Target, U-scoloptoxin(16)-Er1a from Ethmostigmus rubripes: AEGVKKAGQHKDAELCLGSDGLGHRLDEFWYNDDMCQRFLCFKDDEGIMYEQIANCPIAIAEGDCTLKPGTKGHYPDCCPAVECPPEDQKKRKFKRKCFLVNILTTLLTKLVKNLKKNQQ

Starting antibody Fv: VH: QVQLQQSGPRLVRPSQTLSLTCAISGDSITSFGYYSSWIRQSPSRGLEWLGRTKRSSSWNNDYAVSVKSRITVNPDTSRNQFTLQLNSVTPEDTALYYCARLDILKVEIPIWGQGTLVTVSS VL: QSALTQPASVSGSPGQSITISCTGTSSDLGPDAIVSWYQQHPDKAPKVLLYENRFRASGVSSRFSGSKSGNTASLTISGLQAEDQADYHCSSMPNVRTVVFGGGTKLTVL

Predicted starting complex, target first:
Amino acid sequence: AEGVKKAGQHKDAELCLGSDGLGHRLDEFWYNDDMCQRFLCFKDDEGIMYEQIANCPIAIAEGDCTLKPGTKGHYPDCCPAVECPPEDQKKRKFKRKCFLVNILTTLLTKLVKNLKKNQQ
Amino acid sequence: QVQLQQSGPRLVRPSQTLSLTCAISGDSITSFGYYSSWIRQSPSRGLEWLGRTKRSSSWNNDYAVSVKSRITVNPDTSRNQFTLQLNSVTPEDTALYYCARLDILKVEIPIWGQGTLVTVSS
Amino acid sequence: QSALTQPASVSGSPGQSITISCTGTSSDLGPDAIVSWYQQHPDKAPKVLLYENRFRASGVSSRFSGSKSGNTASLTISGLQAEDQADYHCSSMPNVRTVVFGGGTKLTVL
Repeated sequence: AEGVKKAGQHKDAELCLGSDGLGHRLDEFWYNDDMCQRFLCFKDDEGIMYEQIANCPIAIAEGDCTLKPGTKGHYPDCCPAVECPPEDQKKRKFKRKCFLVNILTTLLTKLVKNLKKNQQ
Repeated sequence: QVQLQQSGPRLVRPSQTLSLTCAISGDSITSFGYYSSWIRQSPSRGLEWLGRTKRSSSWNNDYAVSVKSRITVNPDTSRNQFTLQLNSVTPEDTALYYCARLDILKVEIPIWGQGTLVTVSS
Repeated sequence: QSALTQPASVSGSPGQSITISCTGTSSDLGPDAIVSWYQQHPDKAPKVLLYENRFRASGVSSRFSGSKSGNTASLTISGLQAEDQADYHCSSMPNVRTVVFGGGTKLTVL
């Protein structure tokens, strides 16, 4: 997810005053690794400077998925990640469930036939 | 829907200037966060980024070192298009040329033109 | 010569997983470089698969995943399908002014 806000005015007109309180060149990325954020300053047609902030997406692990912490480093590698089982593993679980239902259905059918014969 | 439509000659003679045009529909060439770019593709070199222009108060250009002495990318706001000029072409400039829009906020190239195969030969 | 090195070809069978590597120098694919991956079918323009090292572009299957470690980025395709047969390109943006590409990898699904 990203945000854009007006940057502060730096004493050097060639620099953008970032939200970190430091001057940054236009068209250069910088990072806050503690918060896992990436920043970029730009200037619009009227000369107003803006700061774009890239934040980690919100990660929610549902179903068979697990939430993994990010690795040490710069955005986006430091973002948490959701790891999910492969699609073919989901298909195997479905086939196994169908196999068990078929076995149970076959056994019940055989049992009903035996009960009918004993009533004979 | 943003689309890029390319036009220009498909045959250029050695030592001449290759000139291609990319028209943008569905968005402005001045839209924040997009770099108007040229990329070419050949069997021997694969994809090769050539350069781009962007709007940030004024037009700013960056070019690949390999072509920097010969390339110009020109925006045209009134026609909502941008051009590639590559001077002094040789047969090694024969390639499929794409215009593309790089999204700097996501750092991806989501929008590509249809491609123009340019042959440089006598 | 491409700035990023990819294997020329990779093959796999339907249902398997494959990984395509993309390696560069520290200046082309170092800690600050931002990697994206593109799929290209014959006679088509490239289509973005992954951006910012590992995020999937809109509409891209969760079978595609990416990672970056050291000067190497990797694209992994799980549950390989016939339609995955295509050329795959990595690109790196080592800074906001420059883009470099790999030489491309032809994936064959057997």

The site combined target strands, carrying D27, F29, R38, L40 and F42, with loops around D45 and H74 to C79. Heavy-chain F32 and I104 lay against target F42 and L40, light-chain I34 and V96 met target F29, and light-chain E52 formed a salt bridge with target R38. Numbering is sequential along each chain, not by an antibody scheme.

All structures and effects here were predicted, and none came from a binding measurement. In each round, a script mutated the best design so far, called the template.

In round 1, heavy-chain F32K with light-chain R54Q was computed to be unfavorable. The lysine kept contact with target F42, reached D44 and hydrogen-bonded to Y50. The glutamine rested on target P76 but lacked arginine's hydrogen bonds to the P76 and C79 backbone. Either mutation could have been responsible.

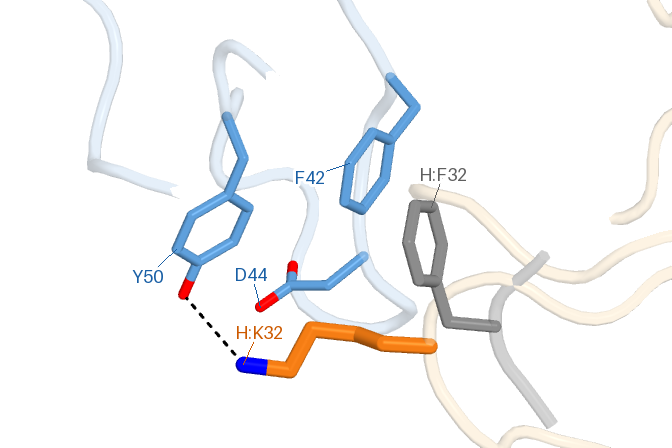
Heavy-chain F32K, with the old side chain in gray, the new in orange, and target F42, D44 and Y50 in blue. Here and below, any dashes link polar atoms that lie close in one sampled model; the text goes by what most predictions agree on, which may be fewer bonds.

Round 2, heavy-chain S56Q, left predicted binding about the same, and the template stayed. Serine had only grazed target K43 and D44, whereas glutamine reached F42. The salt bridge from heavy-chain K54 to target D27 disappeared, possibly offsetting that contact.

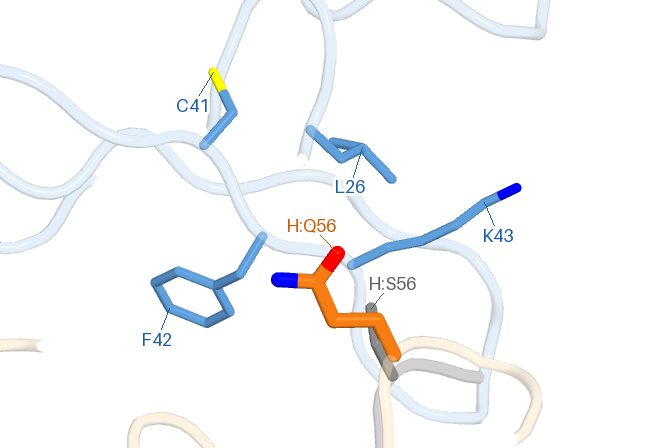
Heavy-chain S56Q beside target L26, C41, F42 and K43.

Heavy-chain F32T with light-chain V96T, in round 3, was probably inferior by the score. The heavy-chain threonine added target D44 to the F42 contact, and the light-chain threonine hydrogen-bonded to the target D27 backbone. Losses elsewhere may have outweighed these additions, including heavy-chain I104's contact with target L40.

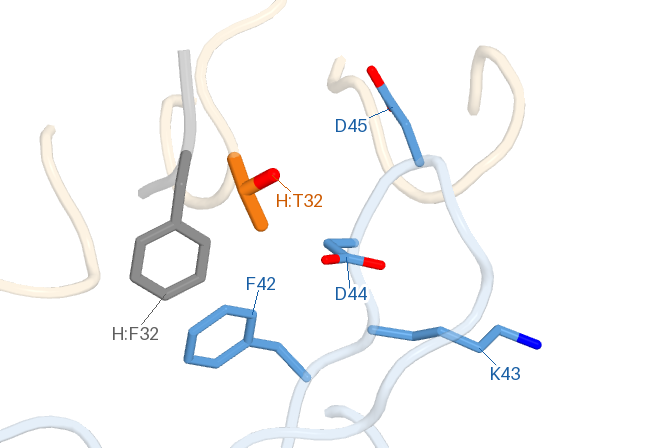
Heavy-chain F32T with target F42, K43, D44 and D45.

Round 4 paired light-chain D32L and E52Y, for a large predicted loss. The aspartate had hydrogen-bonded to target H74, and the glutamate had engaged target R38 and Y75. Removing both carboxylates plausibly broke this polar network, but the new complex could not be modelled reliably.

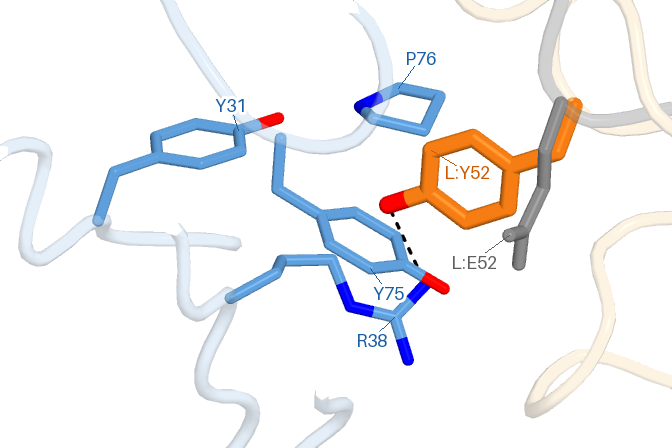
Light-chain E52Y near target Y31, R38, Y75 and P76.

In round 5, heavy-chain F32I with light-chain R54M was computed to be roughly neutral and was not kept. Isoleucine spread from target F42 to D44 and Y50, while methionine traded arginine's hydrogen bonds for nonpolar contact with target P76. The effects may have been small or may have cancelled.

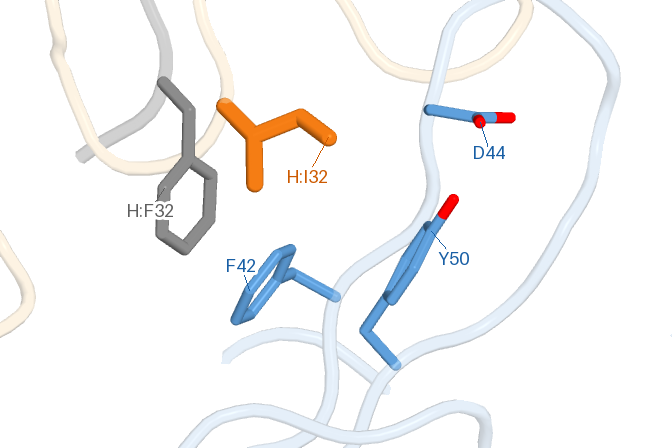
Heavy-chain F32I with target F42, D44 and Y50.

Round 6, heavy-chain F32V with light-chain V96Y, was predicted to impair binding severely. No dependable pose emerged. Tyrosine may have been too bulky for valine's place against target D27 and F29, though the smaller side chain facing target F42 could also have contributed.

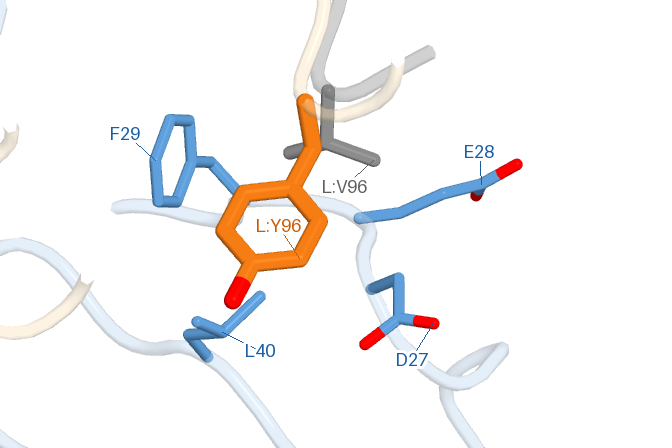
Light-chain V96Y near target D27, E28, F29 and L40.

Round 7 combined heavy-chain F32T and L105F for a predicted gain, and both entered the template. Threonine touched target F42 and D44. The new phenylalanine kept leucine's backbone hydrogen bond to target R38 and its contact with Q52, and also reached F42. Aromatic packing there may have helped, but neither mutation was tested alone.

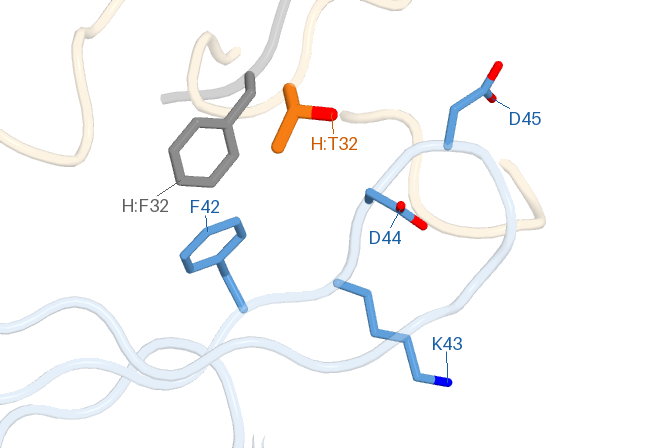
Heavy-chain F32T beside target F42, K43, D44 and D45.

Heavy-chain T30S and V107A together were inferior by the score in round 8. Heavy-chain position 30 stayed at the fringe of target D45, while alanine gave up most of valine's contact with target F29. Poorer cover of that ring was a plausible, unisolated cause.

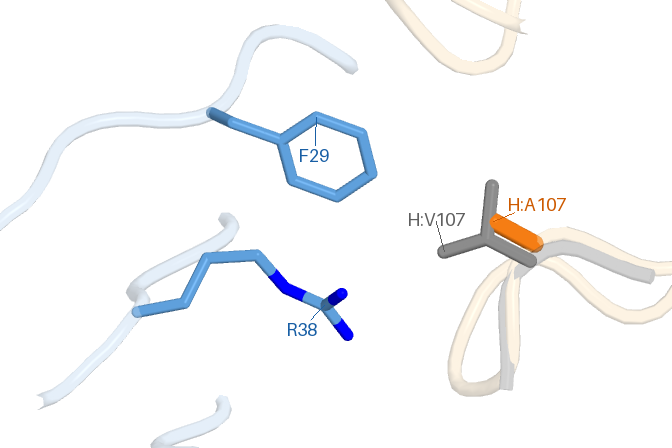
Heavy-chain V107A with target F29 and R38.

Light-chain P94L, in round 9, was computed to be slightly favorable and was carried forward. Both proline and leucine only brushed target F29, so direct contacts did not explain the result. A salt bridge appeared between heavy-chain R52 and target D27, suggesting an indirect adjustment once the rigid proline was gone.

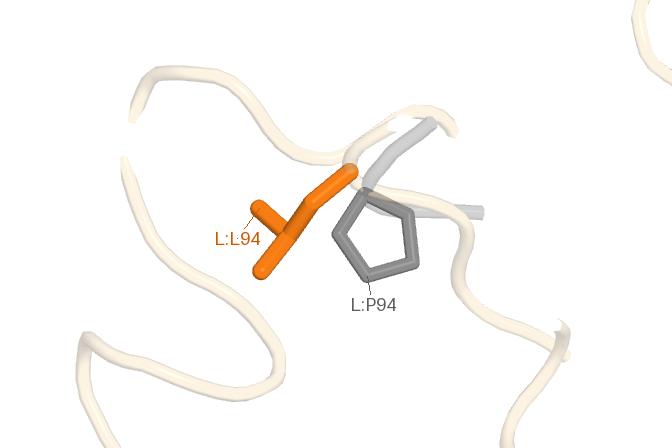
Light-chain P94L, with no target residue close enough to draw.

Round 10, heavy-chain T32I, made little predicted difference, so threonine stayed. Isoleucine retained target F42 and D44 and reached V112 and K116, but lost the hydrogen bond to the D45 backbone. The position seemed to accept either branched side chain.

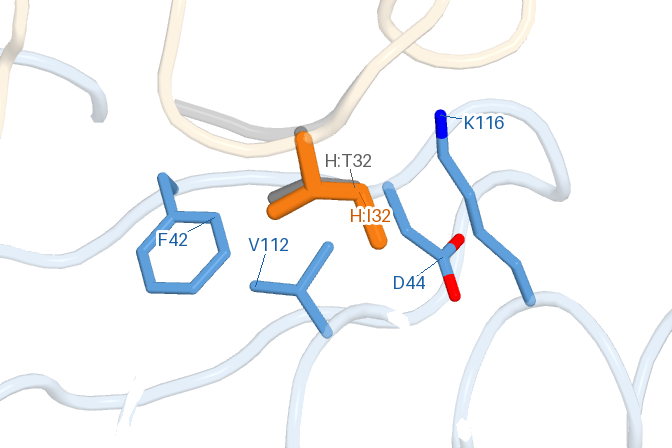
Heavy-chain T32I with target F42, D44, V112 and K116, the old binder overlaid on the new pose.

In round 11, heavy-chain R52K with light-chain V96W was far inferior by the score. Lysine kept the positive charge but not arginine's salt bridge to target D27. Tryptophan lay against target E28, F29 and Y31, without valine's backbone hydrogen bond to D27. Heavy-chain Y35 also lost its hydrogen bond to target D27, pointing to disruption around that aspartate.

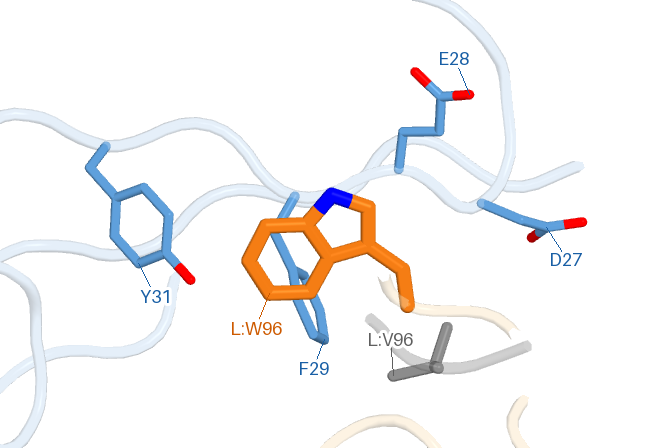
Light-chain V96W with target D27, E28, F29 and Y31, the old binder overlaid on the new pose.

Heavy-chain K106N with light-chain R54M was level by the score in round 12, and neither was kept. Heavy-chain position 106 had no stable target contact before or after. The light-chain arginine by now only skimmed the target loop around P76, so methionine, which settled on that proline, probably sacrificed little.

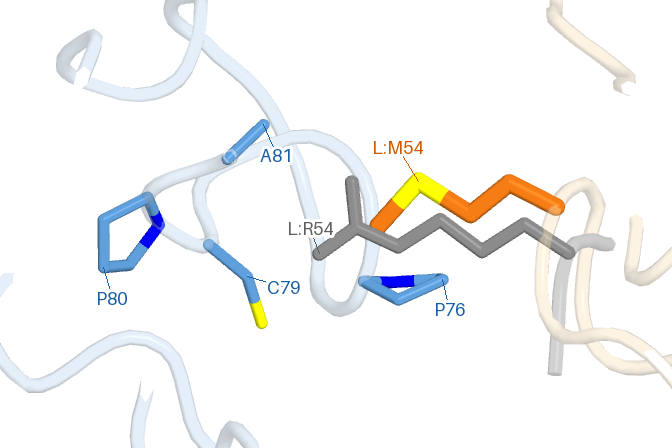
Light-chain R54M beside target P76, C79, P80 and A81.

Round 13, heavy-chain S56L with light-chain F55M, was computed to be strongly unfavorable. Leucine touched target K43 as serine had. Methionine kept target P57 but lost P76, and heavy-chain T32 and S57 lost their hydrogen bonds to target D45. Aromatic rings stack well on prolines, but the disturbed heavy-chain contacts could have mattered as much.

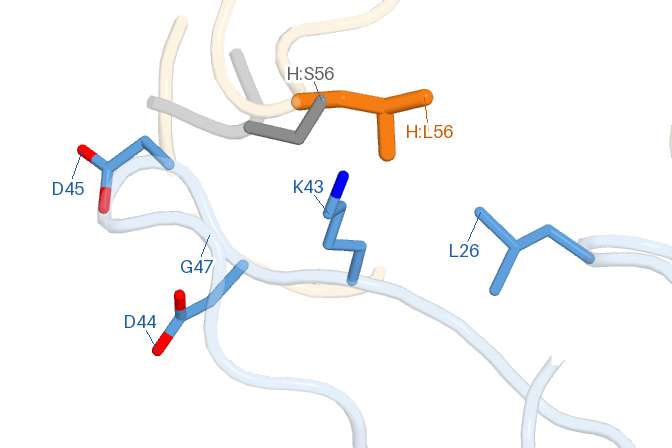
Heavy-chain S56L with target L26, K43, D44, D45 and G47.

Light-chain P31R and R54M, in round 14, were predicted to improve binding slightly and joined the template. Proline had scarcely reached target H74, whereas the new arginine lay against it, hydrogen-bonded to it and formed a salt bridge with target D33. Methionine again met target P76. The added polar contacts offered a plausible explanation, although neither mutation was isolated.

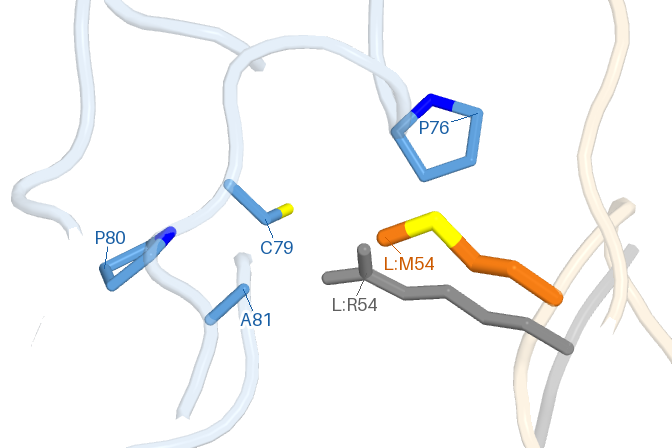
Light-chain R54M with target P76, C79, P80 and A81.

Round 15 joined heavy-chain V107M to the light-chain reversion L94P and gave a predicted loss. Methionine still touched target F29, and proline made no lasting contact. Heavy-chain Y35 let go of target D27, and heavy-chain T32 lost its hydrogen bond to target D45, so the cost may have been indirect.

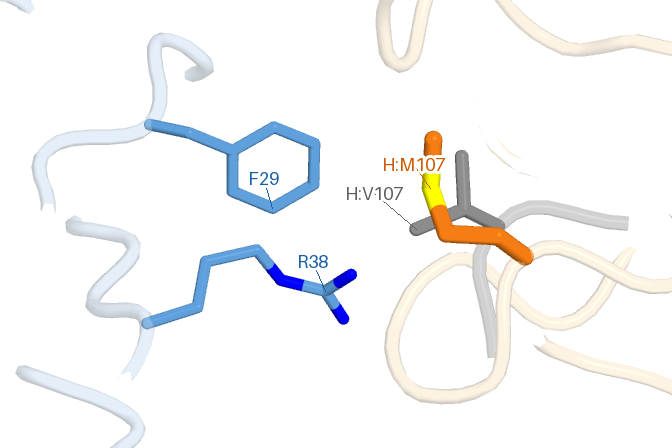
Heavy-chain V107M beside target F29 and R38.

Predicted binding hardly moved with heavy-chain S31T in round 16, and the template was unchanged. Serine had no consistent partner, and threonine only grazed target N114. New heavy-chain contacts with target K110 and K113 may have balanced the lost salt bridge from light-chain R31 to target D33.

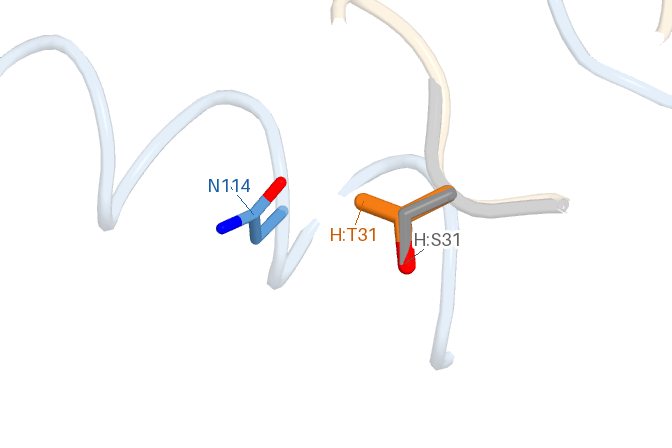
Heavy-chain S31T with target N114, the old binder overlaid on the new pose.

In round 17, heavy-chain T32I with light-chain V96T was computed to be about neutral and was not adopted. Isoleucine again forfeited the hydrogen bond to target D45. Threonine, close to valine in size, preserved the backbone pairing with target D27 and added hydrogen bonding to it, with no net benefit for the pair.

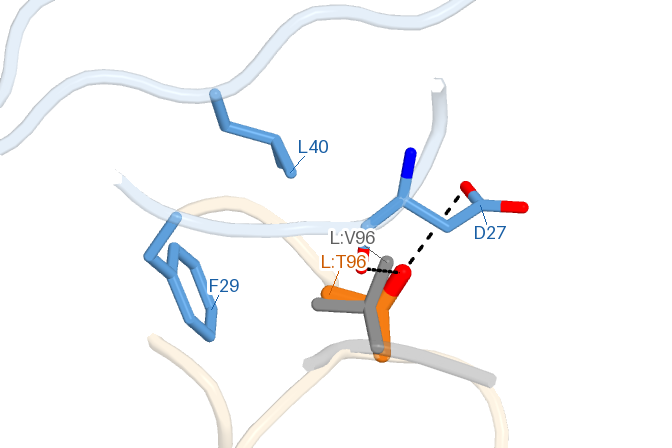
Light-chain V96T with target D27, F29 and L40.

The best design came from round 14 and carried heavy-chain F32T and L105F with light-chain P31R, R54M and P94L. It was far superior to the start by the score, and its interface was modelled with confidence.

Final sequence: VH: QVQLQQSGPRLVRPSQTLSLTCAISGDSITSTGYYSSWIRQSPSRGLEWLGRTKRSSSWNNDYAVSVKSRITVNPDTSRNQFTLQLNSVTPEDTALYYCARLDIFKVEIPIWGQGTLVTVSS VL: QSALTQPASVSGSPGQSITISCTGTSSDLGRDAIVSWYQQHPDKAPKVLLYENMFRASGVSSRFSGSKSGNTASLTISGLQAEDQADYHCSSMLNVRTVVFGGGTKLTVL

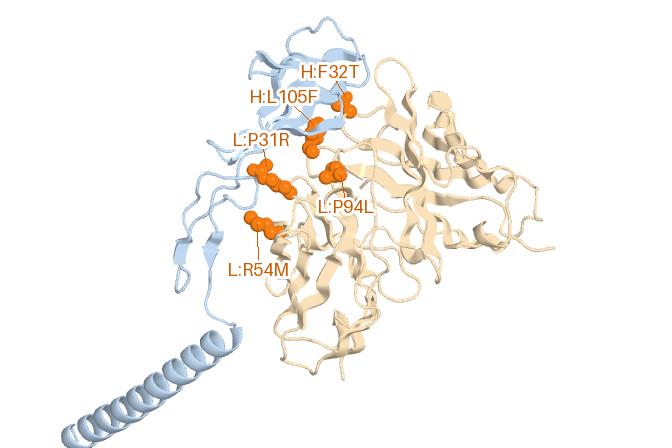
The final complex, with the target in pale blue, the binder in pale orange and side chains differing from the start as orange spheres.

The predictions favored a binder that surrounded target D27 with positive charges and hydrogen-bond donors: heavy-chain R52, K54 and Y35, and the backbone of light-chain V96. Target F29, L40 and F42 took hydrophobic cover from heavy-chain V107, I104 and F105, while heavy-chain position 32 accepted threonine or isoleucine. In the favored light chain, acidic E52 faced target R38, basic R31 faced target D33, D32 hydrogen-bonded to target H74, and aromatic F55 met target P57 and P76. Leucine was slightly preferred to proline at light-chain position 94.

The warnings came from paired mutations, so each remained tentative. The predictions argued against large aromatics at light-chain position 96, removing the light-chain D32 and E52 carboxylates, losing the light-chain F55 ring, shrinking heavy-chain V107, and loosening the network around target D27.